The target is a bacterial vesicle transport v-SNARE N-terminal domain-containing protein.

Target sequence: MRTSGFTGIPGDNAMSIRTIAKDLYRLRREVEQLEKEIRTVPVEKQEEVKTRLRKQRAELERVQRMLDGAKEKPAYRIPR

Starting nanobody, numbered sequentially along the chain: EVQLVESGGGLVQAGGSLRLSCVASGITYDKFAMAWYRQPPGNERDWVATIIGGRTGEADSVKGRFTVSRDNAKNTLYLQMNSLEPEDTATYYCWDLRQFIWGQGTLVTVSS

Predicted starting complex, target first:
């Protein structure tokens, strides 16, 4: 249930091809930037960067799983 | 290891047409998830079109003018570009959505 604190949620129950592509591009760039950033930030900022990196990697993986599901042969069903 | 090679770019007059190709090696039909991006001079890369499996989508700025398609037998992604405008001038890249691999890019220059 809910949901306070984050929006932009679940309104995307059927992620479109445009959304998948844009999200993968954005998330990959963000992960790459964070991976580069962790090599140069001061020690006291490393935990913050590691936390953001873990979150973005999890989101990237989630979107990639959507890609795998979209690749499977769709069921021959007419939605109700 | 996936390799992507774009071709088909060049100089074309406004209103003209061009077809870009991206030959992919190491990709199977069921894993074919690719996109075209373009990078205008001095700007960030912009999404142009995507194909995942048999489904396609194009950016609003090119919808109706550009069509993405594929030839599964040749593992080749195409971008048919019609009614070209000077603002379409950019280096066009194909991108593998699964492996996060880019091709080298092919330059499209549209003159008025």
């Amino acid at each position: 249930m809910r949901t306070s604190g984050f929006t932009g949620i679940p309104g995307d129950n059927a992620m479109s091809i445009r959304t998948i592509a844009k999200d993968l591009y954005r998330l990959r760039r963000e992960v790459e930037q964070l991976e580069k950033e962790i090599r140069t930030v001061p020690v006291e900022k490393q935990e913050e960067v590691k936390t953001r990196l873990r979150k973005q990697r999890a989101e990237l993986e989630r979107v990639q799983r959507m890609l795998d599901g979209a690749k499977e042969k769709p069921a021959y069903r007419i939605p109700r | 290891e996936v390799q992507l090679v774009e071709s088909g770019g060049g100089l074309v007059q406004a209103g003209g047409s061009l077809r870009l190709s991206c030959v992919a090696s190491g990709i199977t039909y069921d894993k074919f998830a690719m996109a075209w991006y373009r990078q205008p001079p001095g700007n960030e890369r912009d999404w142009v079109a995507t194909i995942i499996g048999g489904r396609t989508g194009e950016a609003d700025s090119v919808k109706g003018r550009f069509t993405v398609s594929r030839d599964n037998a040749k593992n080749t992604l195409y971008l048919q570009m019609n009614s070209l405008e000077p603002e379409d001038t950019a280096t066009y890249y194909c991108w593998d959505l699964r492996q996060f691999i880019w091709g080298q890019g092919t330059l499209v220059t549209v003159s008025s």

Every structure and binding outcome here comes from computational prediction rather than measurement.

The first step is Thr50→Asp in the binder's CDR2, where the threonine rests against the target's Ile17 and Ala21. The predicted effect on binding, judged against the starting design, is a large reduction. The variant cannot be placed reliably on the target, probably because a carboxylate gives up water here and finds only hydrocarbon in return. The starting design remains the incumbent, the best so far.

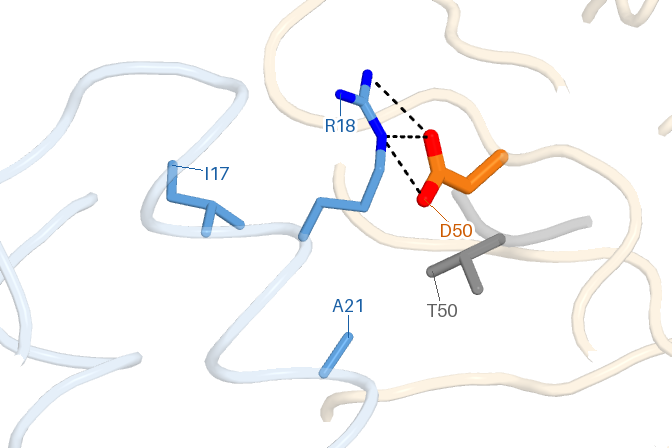
Thr50→Asp beside the target's Ile17, Arg18 and Ala21, with the old side chain in gray, the new one in orange and target residues in blue. Throughout, dashed lines are the polar contacts of just the one model drawn; the discussion ignores those that don't recur across predictions.

Next is Ile52→Tyr, also in CDR2. The isoleucine sits among the target's Ile17, Ile20, Leu67 and Ala70. Predicted affinity goes down, and the edit is dropped. No dependable binding mode emerges, so the reason is an inference: a long, flat ring may not fit where the compact isoleucine does.

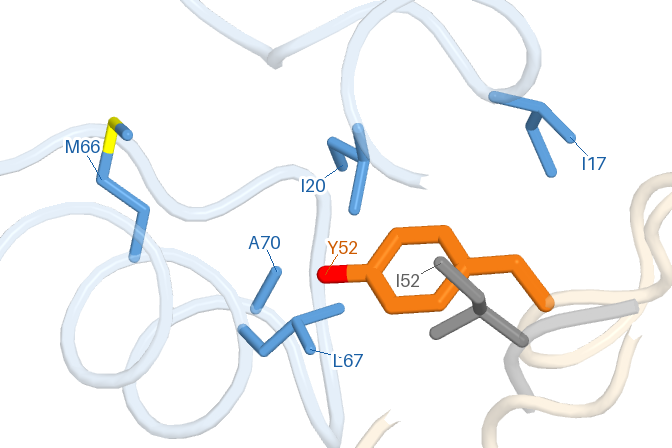
Ile52→Tyr with the target's Ile17, Ile20, Met66, Leu67 and Ala70.

Lys31→Leu changes a CDR1 residue that only grazes the target's Lys71. The modelled interface becomes neither stronger nor weaker, so the incumbent stays. The leucine makes no lasting contact, although the binder's neighboring Phe32 now leans on Lys71. Position 31 seems too peripheral for this swap to matter.

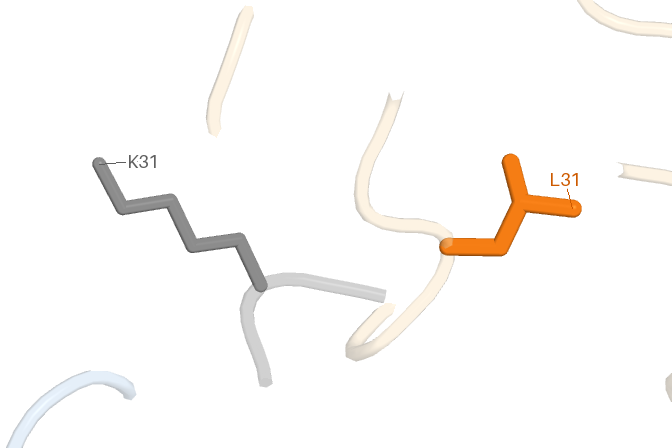
Lys31→Leu, with the old binder laid onto the new pose and no target residue near enough to draw.

In CDR3, Trp95→Arg replaces a ring that lies against the target's Leu24 and Tyr25. The computed effect on binding is a large reduction, and the tryptophan is retained. The variant's position on the target is uncertain. Arginine would bring a charge onto a largely nonpolar patch, near the target's own Arg28, which could account for the loss.

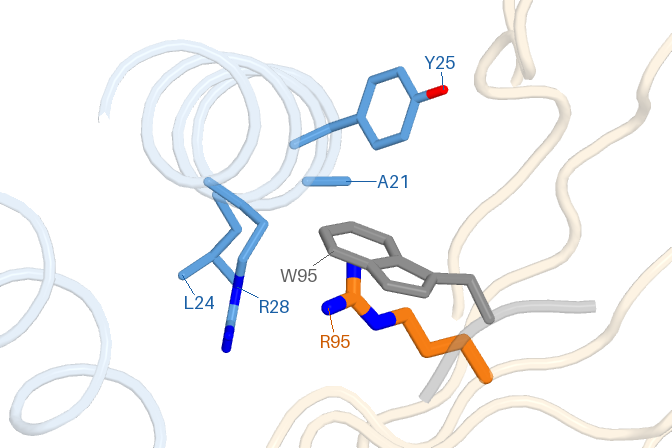
Trp95→Arg with the target's Ala21, Leu24, Tyr25 and Arg28.

Ile52→Arg returns to the binder residue nestled among the target's Ile17, Ile20, Leu67 and Ala70. Predicted affinity falls sharply, and the edit is discarded. As with tyrosine, there is no trustworthy pose. Arginine is both too long and too polar a match for this cluster, it seems, and its charge would lie near the target's Lys71.

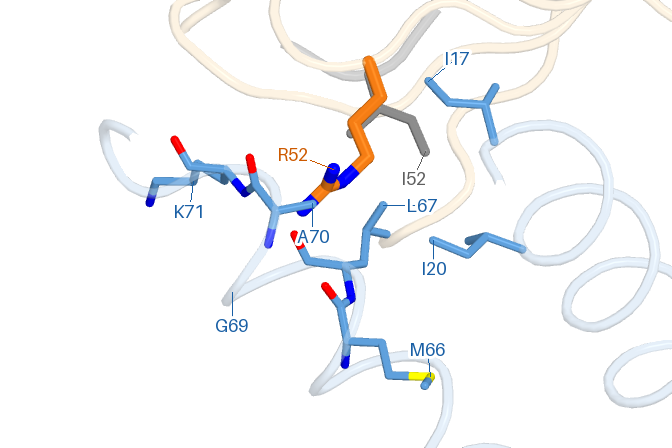
Ile52→Arg laid onto the earlier design's pose, with target residues including Ile17, Ile20, Leu67, Ala70 and Lys71.

Ala33→Val adds two methyl groups to a CDR1 residue that touches the target's Leu67. The interface is expected to become weaker, so alanine stays. The variant does not settle into a clear pose. Valine branches right next to the backbone, and the space beside Leu67 may be too shallow for it.

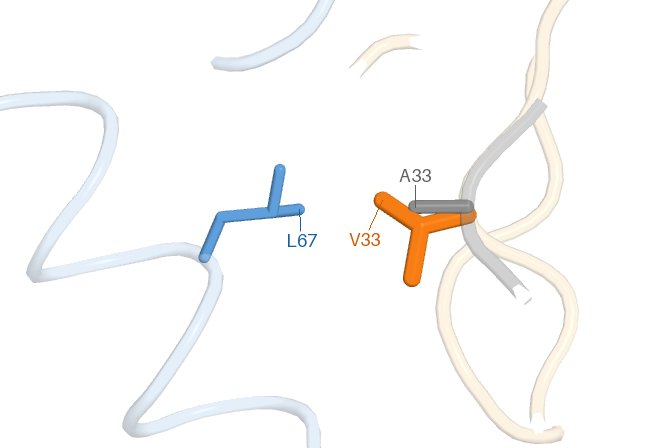
Ala33→Val laid onto the earlier design's pose, next to the target's Leu67.

Trp95→Met is another replacement for the binder ring that covers the target's Leu24 and Tyr25. Judged against the incumbent, the predicted effect is neutral, and the edit is not carried forward. Methionine holds no consistent contact with the target. Taken with the arginine result, this suggests that the ring's contacts are dispensable, and that what hurts here is introducing a positive charge.

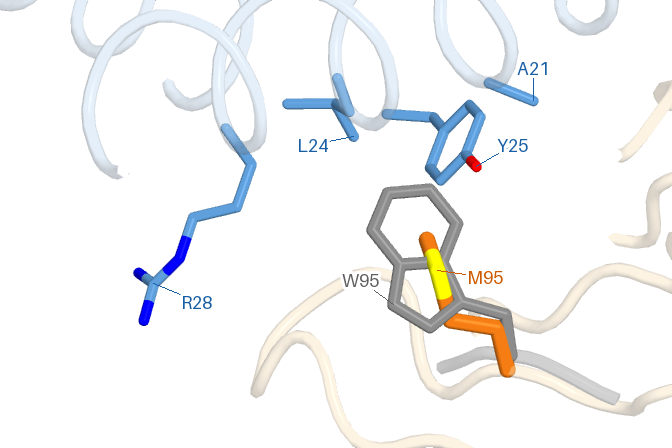
Trp95→Met with the target's Ala21, Leu24, Tyr25 and Arg28.

Ile52→Leu moves just one methyl group in the binder side chain that meets the target's Ile17, Ile20, Leu67 and Ala70. Predicted affinity goes down, leaving the incumbent unchanged. This variant also lacks a reliable placement. Because the two isomers have the same size and similar hydrophobicity, the site appears to be sensitive to shape.

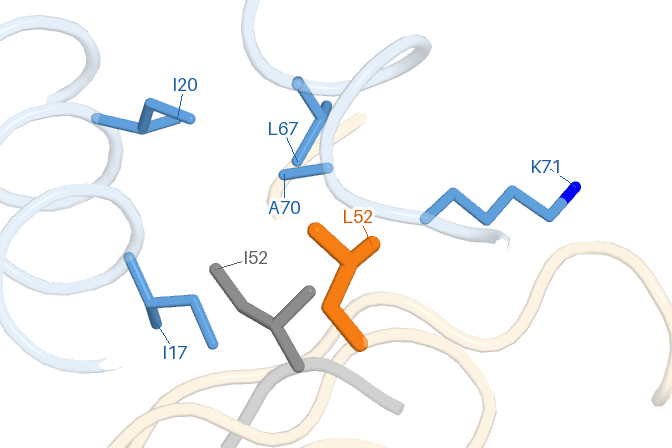
Ile52→Leu with the target's Ile17, Ile20, Leu67, Ala70 and Lys71.

Phe32→Asn alters a CDR1 residue that has no persistent contact with the target in the incumbent. The modelled interface becomes stronger, and this variant is the new incumbent. Asn32 lies against the target's Lys71, while the binder's Arg98 gains contact with the target's Gln64, including a hydrogen bond. A small polar amide plausibly suits a lysine neighbor better than a phenyl ring does, though part of the benefit may come from the binder settling differently.

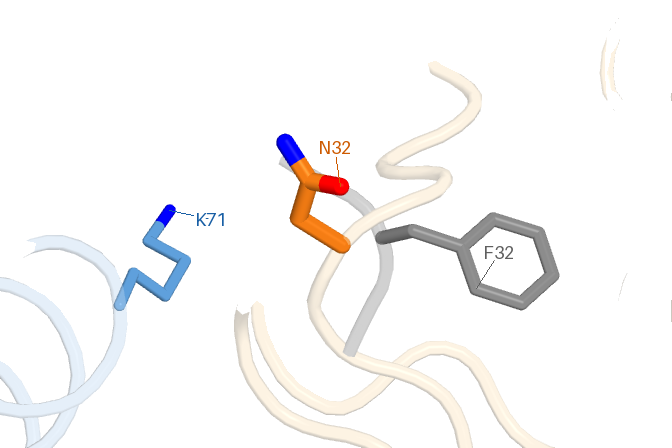
Phe32→Asn beside the target's Lys71.

The next step is Thr50→Ile. In the current incumbent, this binder threonine touches the target's Ala21. The predicted effect on binding is a large reduction, so the edit is set aside. Isoleucine reaches both Ile17 and Ala21, and the binder's Trp47 also meets Ala21, but its Arg98 loses its packing against the target's Gln64 and Leu67. The extra bulk may tilt the binder, trading distant contacts for local ones. With aspartate also disfavored, the position seems to need something both small and uncharged.

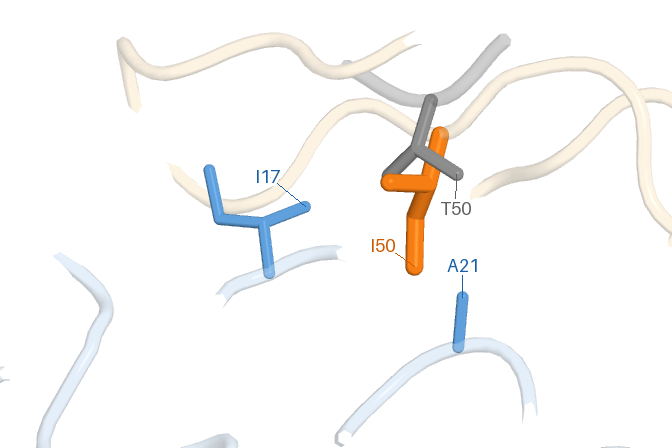
Thr50→Ile with the target's Ile17 and Ala21.

Ile52→Gly removes a binder side chain that now contacts the target's Lys71 as well as Ile17, Ile20, Leu67 and Ala70. Predicted affinity drops steeply, and isoleucine is retained. No convincing complex forms in the model. Glycine presumably leaves the hydrophobic cluster unfilled, and it may also loosen CDR2.

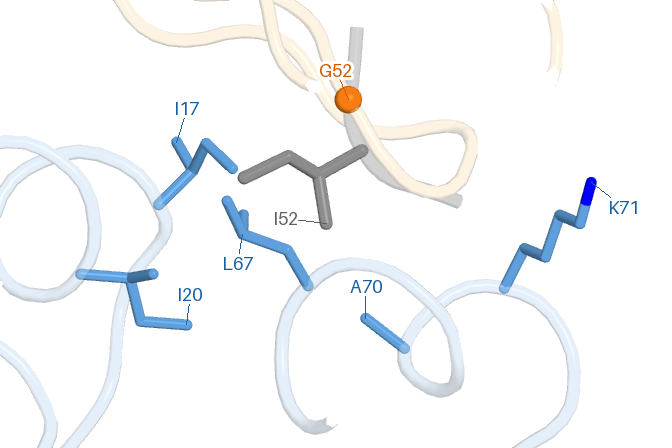
Ile52→Gly with the target's Ile17, Ile20, Leu67, Ala70 and Lys71.

Phe100→Asn replaces a CDR3 ring that rests on the target's Leu24, Arg28 and Leu60. The interface is predicted to become stronger, and the edit joins Asn32 in the incumbent. Asn100 keeps only the Arg28 contact, and the binder's Arg98 loses its hydrogen bond to Gln64. In exchange, the binder's Trp95 now touches Arg28, and the backbones of its Leu97 and Arg98 both hydrogen-bond to that arginine. Removing the ring probably lets the target's Arg28 reach the loop backbone, which appears to be worth more than the lost hydrophobic contact.

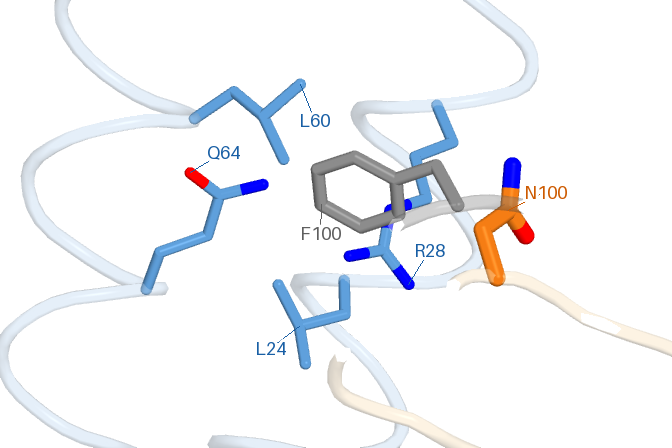
Phe100→Asn with the target's Leu24, Arg28, Leu60 and Gln64.

Ala33→Ser adds a hydroxyl to the binder alanine, which at this point touches the target's Leu67 and Lys71. The computed effect on binding is neutral, so the incumbent stands. Serine keeps both contacts and adds none. Set beside the valine result, this suggests that size matters more than polarity here.

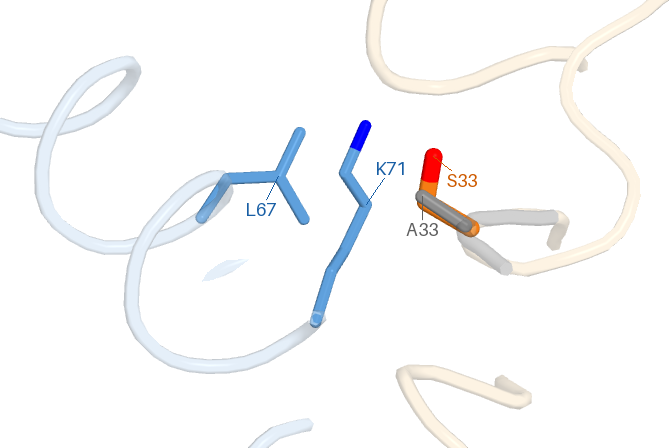
Ala33→Ser with the target's Leu67 and Lys71.

Arg55→Val shortens a CDR2 residue that lies along the target's Ile17 and Lys73 and hydrogen-bonds to the backbone of Ala70. Predicted affinity goes down, and the arginine stays. Valine keeps only the Ile17 contact. The binder's Ile52 also loses touch with Ala70 and Lys71, and its Ala33 with Lys71. The arginine's long reach likely fastens this edge of the interface and holds its neighbors in place.

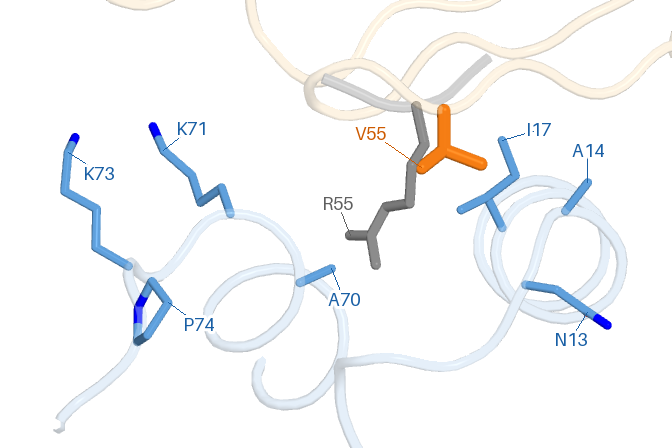
Arg55→Val with target residues including Ile17, Ala70, Lys71 and Lys73.

Gly57→Asp puts a side chain on a CDR2 residue that only brushes the target's Ile17. The modelled interface becomes stronger, making this the incumbent. Asp57 sits against Ile17 and Arg18 and forms a salt bridge with the latter, while the binder's Ala33 loses its contact with Lys71. The salt bridge is the likely source of the gain. Unlike an aspartate facing hydrocarbon at position 50, this one has a positive partner within reach.

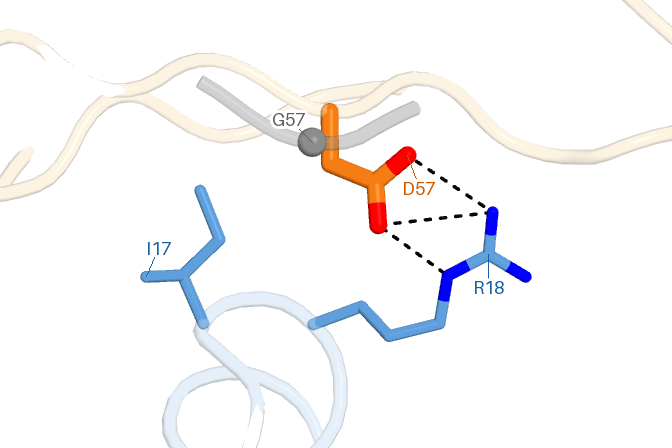
Gly57→Asp with the target's Ile17 and Arg18.

Ile52→Glu places an acid at the binder position that contacts the target's Ile17, Ile20, Leu67, Ala70 and Lys71. The predicted effect, judged against the incumbent, is a reduction, and the edit is dropped. Glutamate only skims Ile17 and Leu67. Three links from binder to target also disappear: Asp30's salt bridge with Lys71, Arg55's hydrogen bond to the Ala70 backbone, and Arg98's backbone hydrogen bond to Arg28. A nearby lysine evidently does not compensate for losing isoleucine's nonpolar fit, which none of the replacements seems to reproduce.

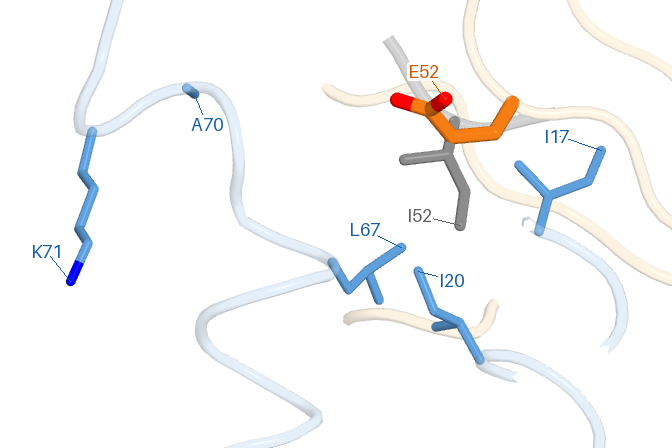
Ile52→Glu with the target's Ile17, Ile20, Leu67, Ala70 and Lys71.

Leu97→Arg changes a CDR3 residue whose side chain sits among the target's Ala21, Leu24 and Leu67 and whose backbone hydrogen-bonds to Arg28. Predicted affinity falls a long way, so leucine is kept. The model cannot position this variant with any certainty. The likely problem is forcing a long, charged group into the hydrophobic surface between the target's helices.

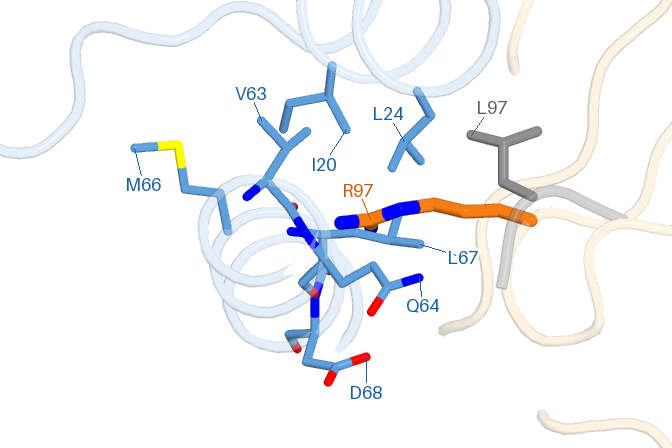
Leu97→Arg laid onto the earlier design's pose, with target residues including Ile20, Leu24, Gln64 and Leu67.

Next door in CDR3 is Arg98→Leu. The arginine touches the target's Leu67, forms a salt bridge with Asp68 and hydrogen-bonds through its backbone to Arg28, but it also sits near the positive charges of Arg28 and Lys71. The interface is predicted to become neither stronger nor weaker, and the incumbent stays. Leucine rests on Leu67 and Lys71 without those polar links. Relief from charge repulsion may roughly offset what is lost.

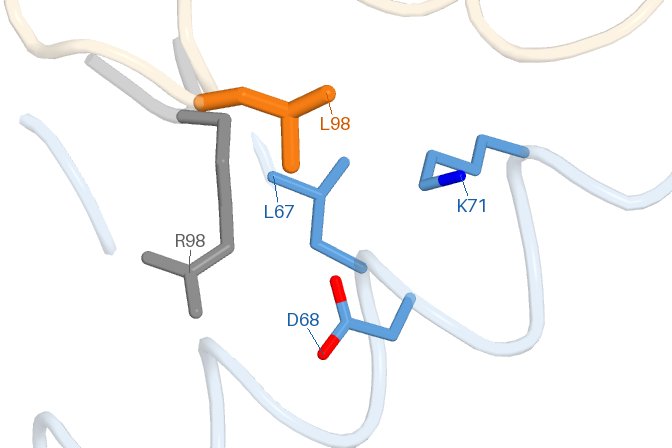
Arg98→Leu, with the old binder laid onto the new pose, beside the target's Leu67, Asp68 and Lys71.

The best design overall carries Phe32→Asn, Gly57→Asp and Phe100→Asn. It is predicted to bind far better than the starting nanobody, and its interface is modelled with confidence.

Final sequence: EVQLVESGGGLVQAGGSLRLSCVASGITYDKNAMAWYRQPPGNERDWVATIIGGRTDEADSVKGRFTVSRDNAKNTLYLQMNSLEPEDTATYYCWDLRQNIWGQGTLVTVSS

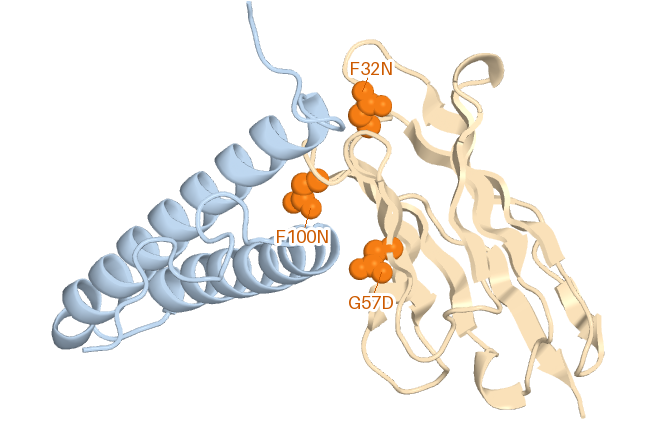
The whole final complex, with the target in pale blue, the binder in pale orange and the side chains that differ from the start as orange spheres.

Against this target, the predictions favor a closely fitted nonpolar center on the helical face formed by Ile17, Ile20, Ala21, Leu24, Leu67 and Ala70. The binder covers it with Ile52, for which even leucine is a poorer substitute, and with Leu97. Beside them it needs small, uncharged residues: threonine at 50, and alanine or serine at 33. Position 95, over the target's Leu24 and Tyr25, accepts tryptophan or methionine. The binder's framework residues Tyr37, Trp47 and Trp102 add contacts along the target's Arg18 to Tyr25 stretch, though their importance is untested.

Around that center, the predictions favor polar partners for the target's basic residues. Its Arg18 pairs with the binder's Asp57 and Asp60, and its Lys71 with Asp30. Its Arg28 bonds to the CDR3 backbone when position 100 is asparagine. Asparagine is also preferred to phenylalanine at binder position 32, although it holds no steady contact in the final complex. The binder's Arg55 is worth keeping for its reach to the target's Ala70 backbone, while positions 31 and 98 tolerate leucine. The things to avoid are charge at binder positions 50, 52 and 97, arginine at 95, branched bulk added at 33 or 50, and shrinking or reshaping Ile52.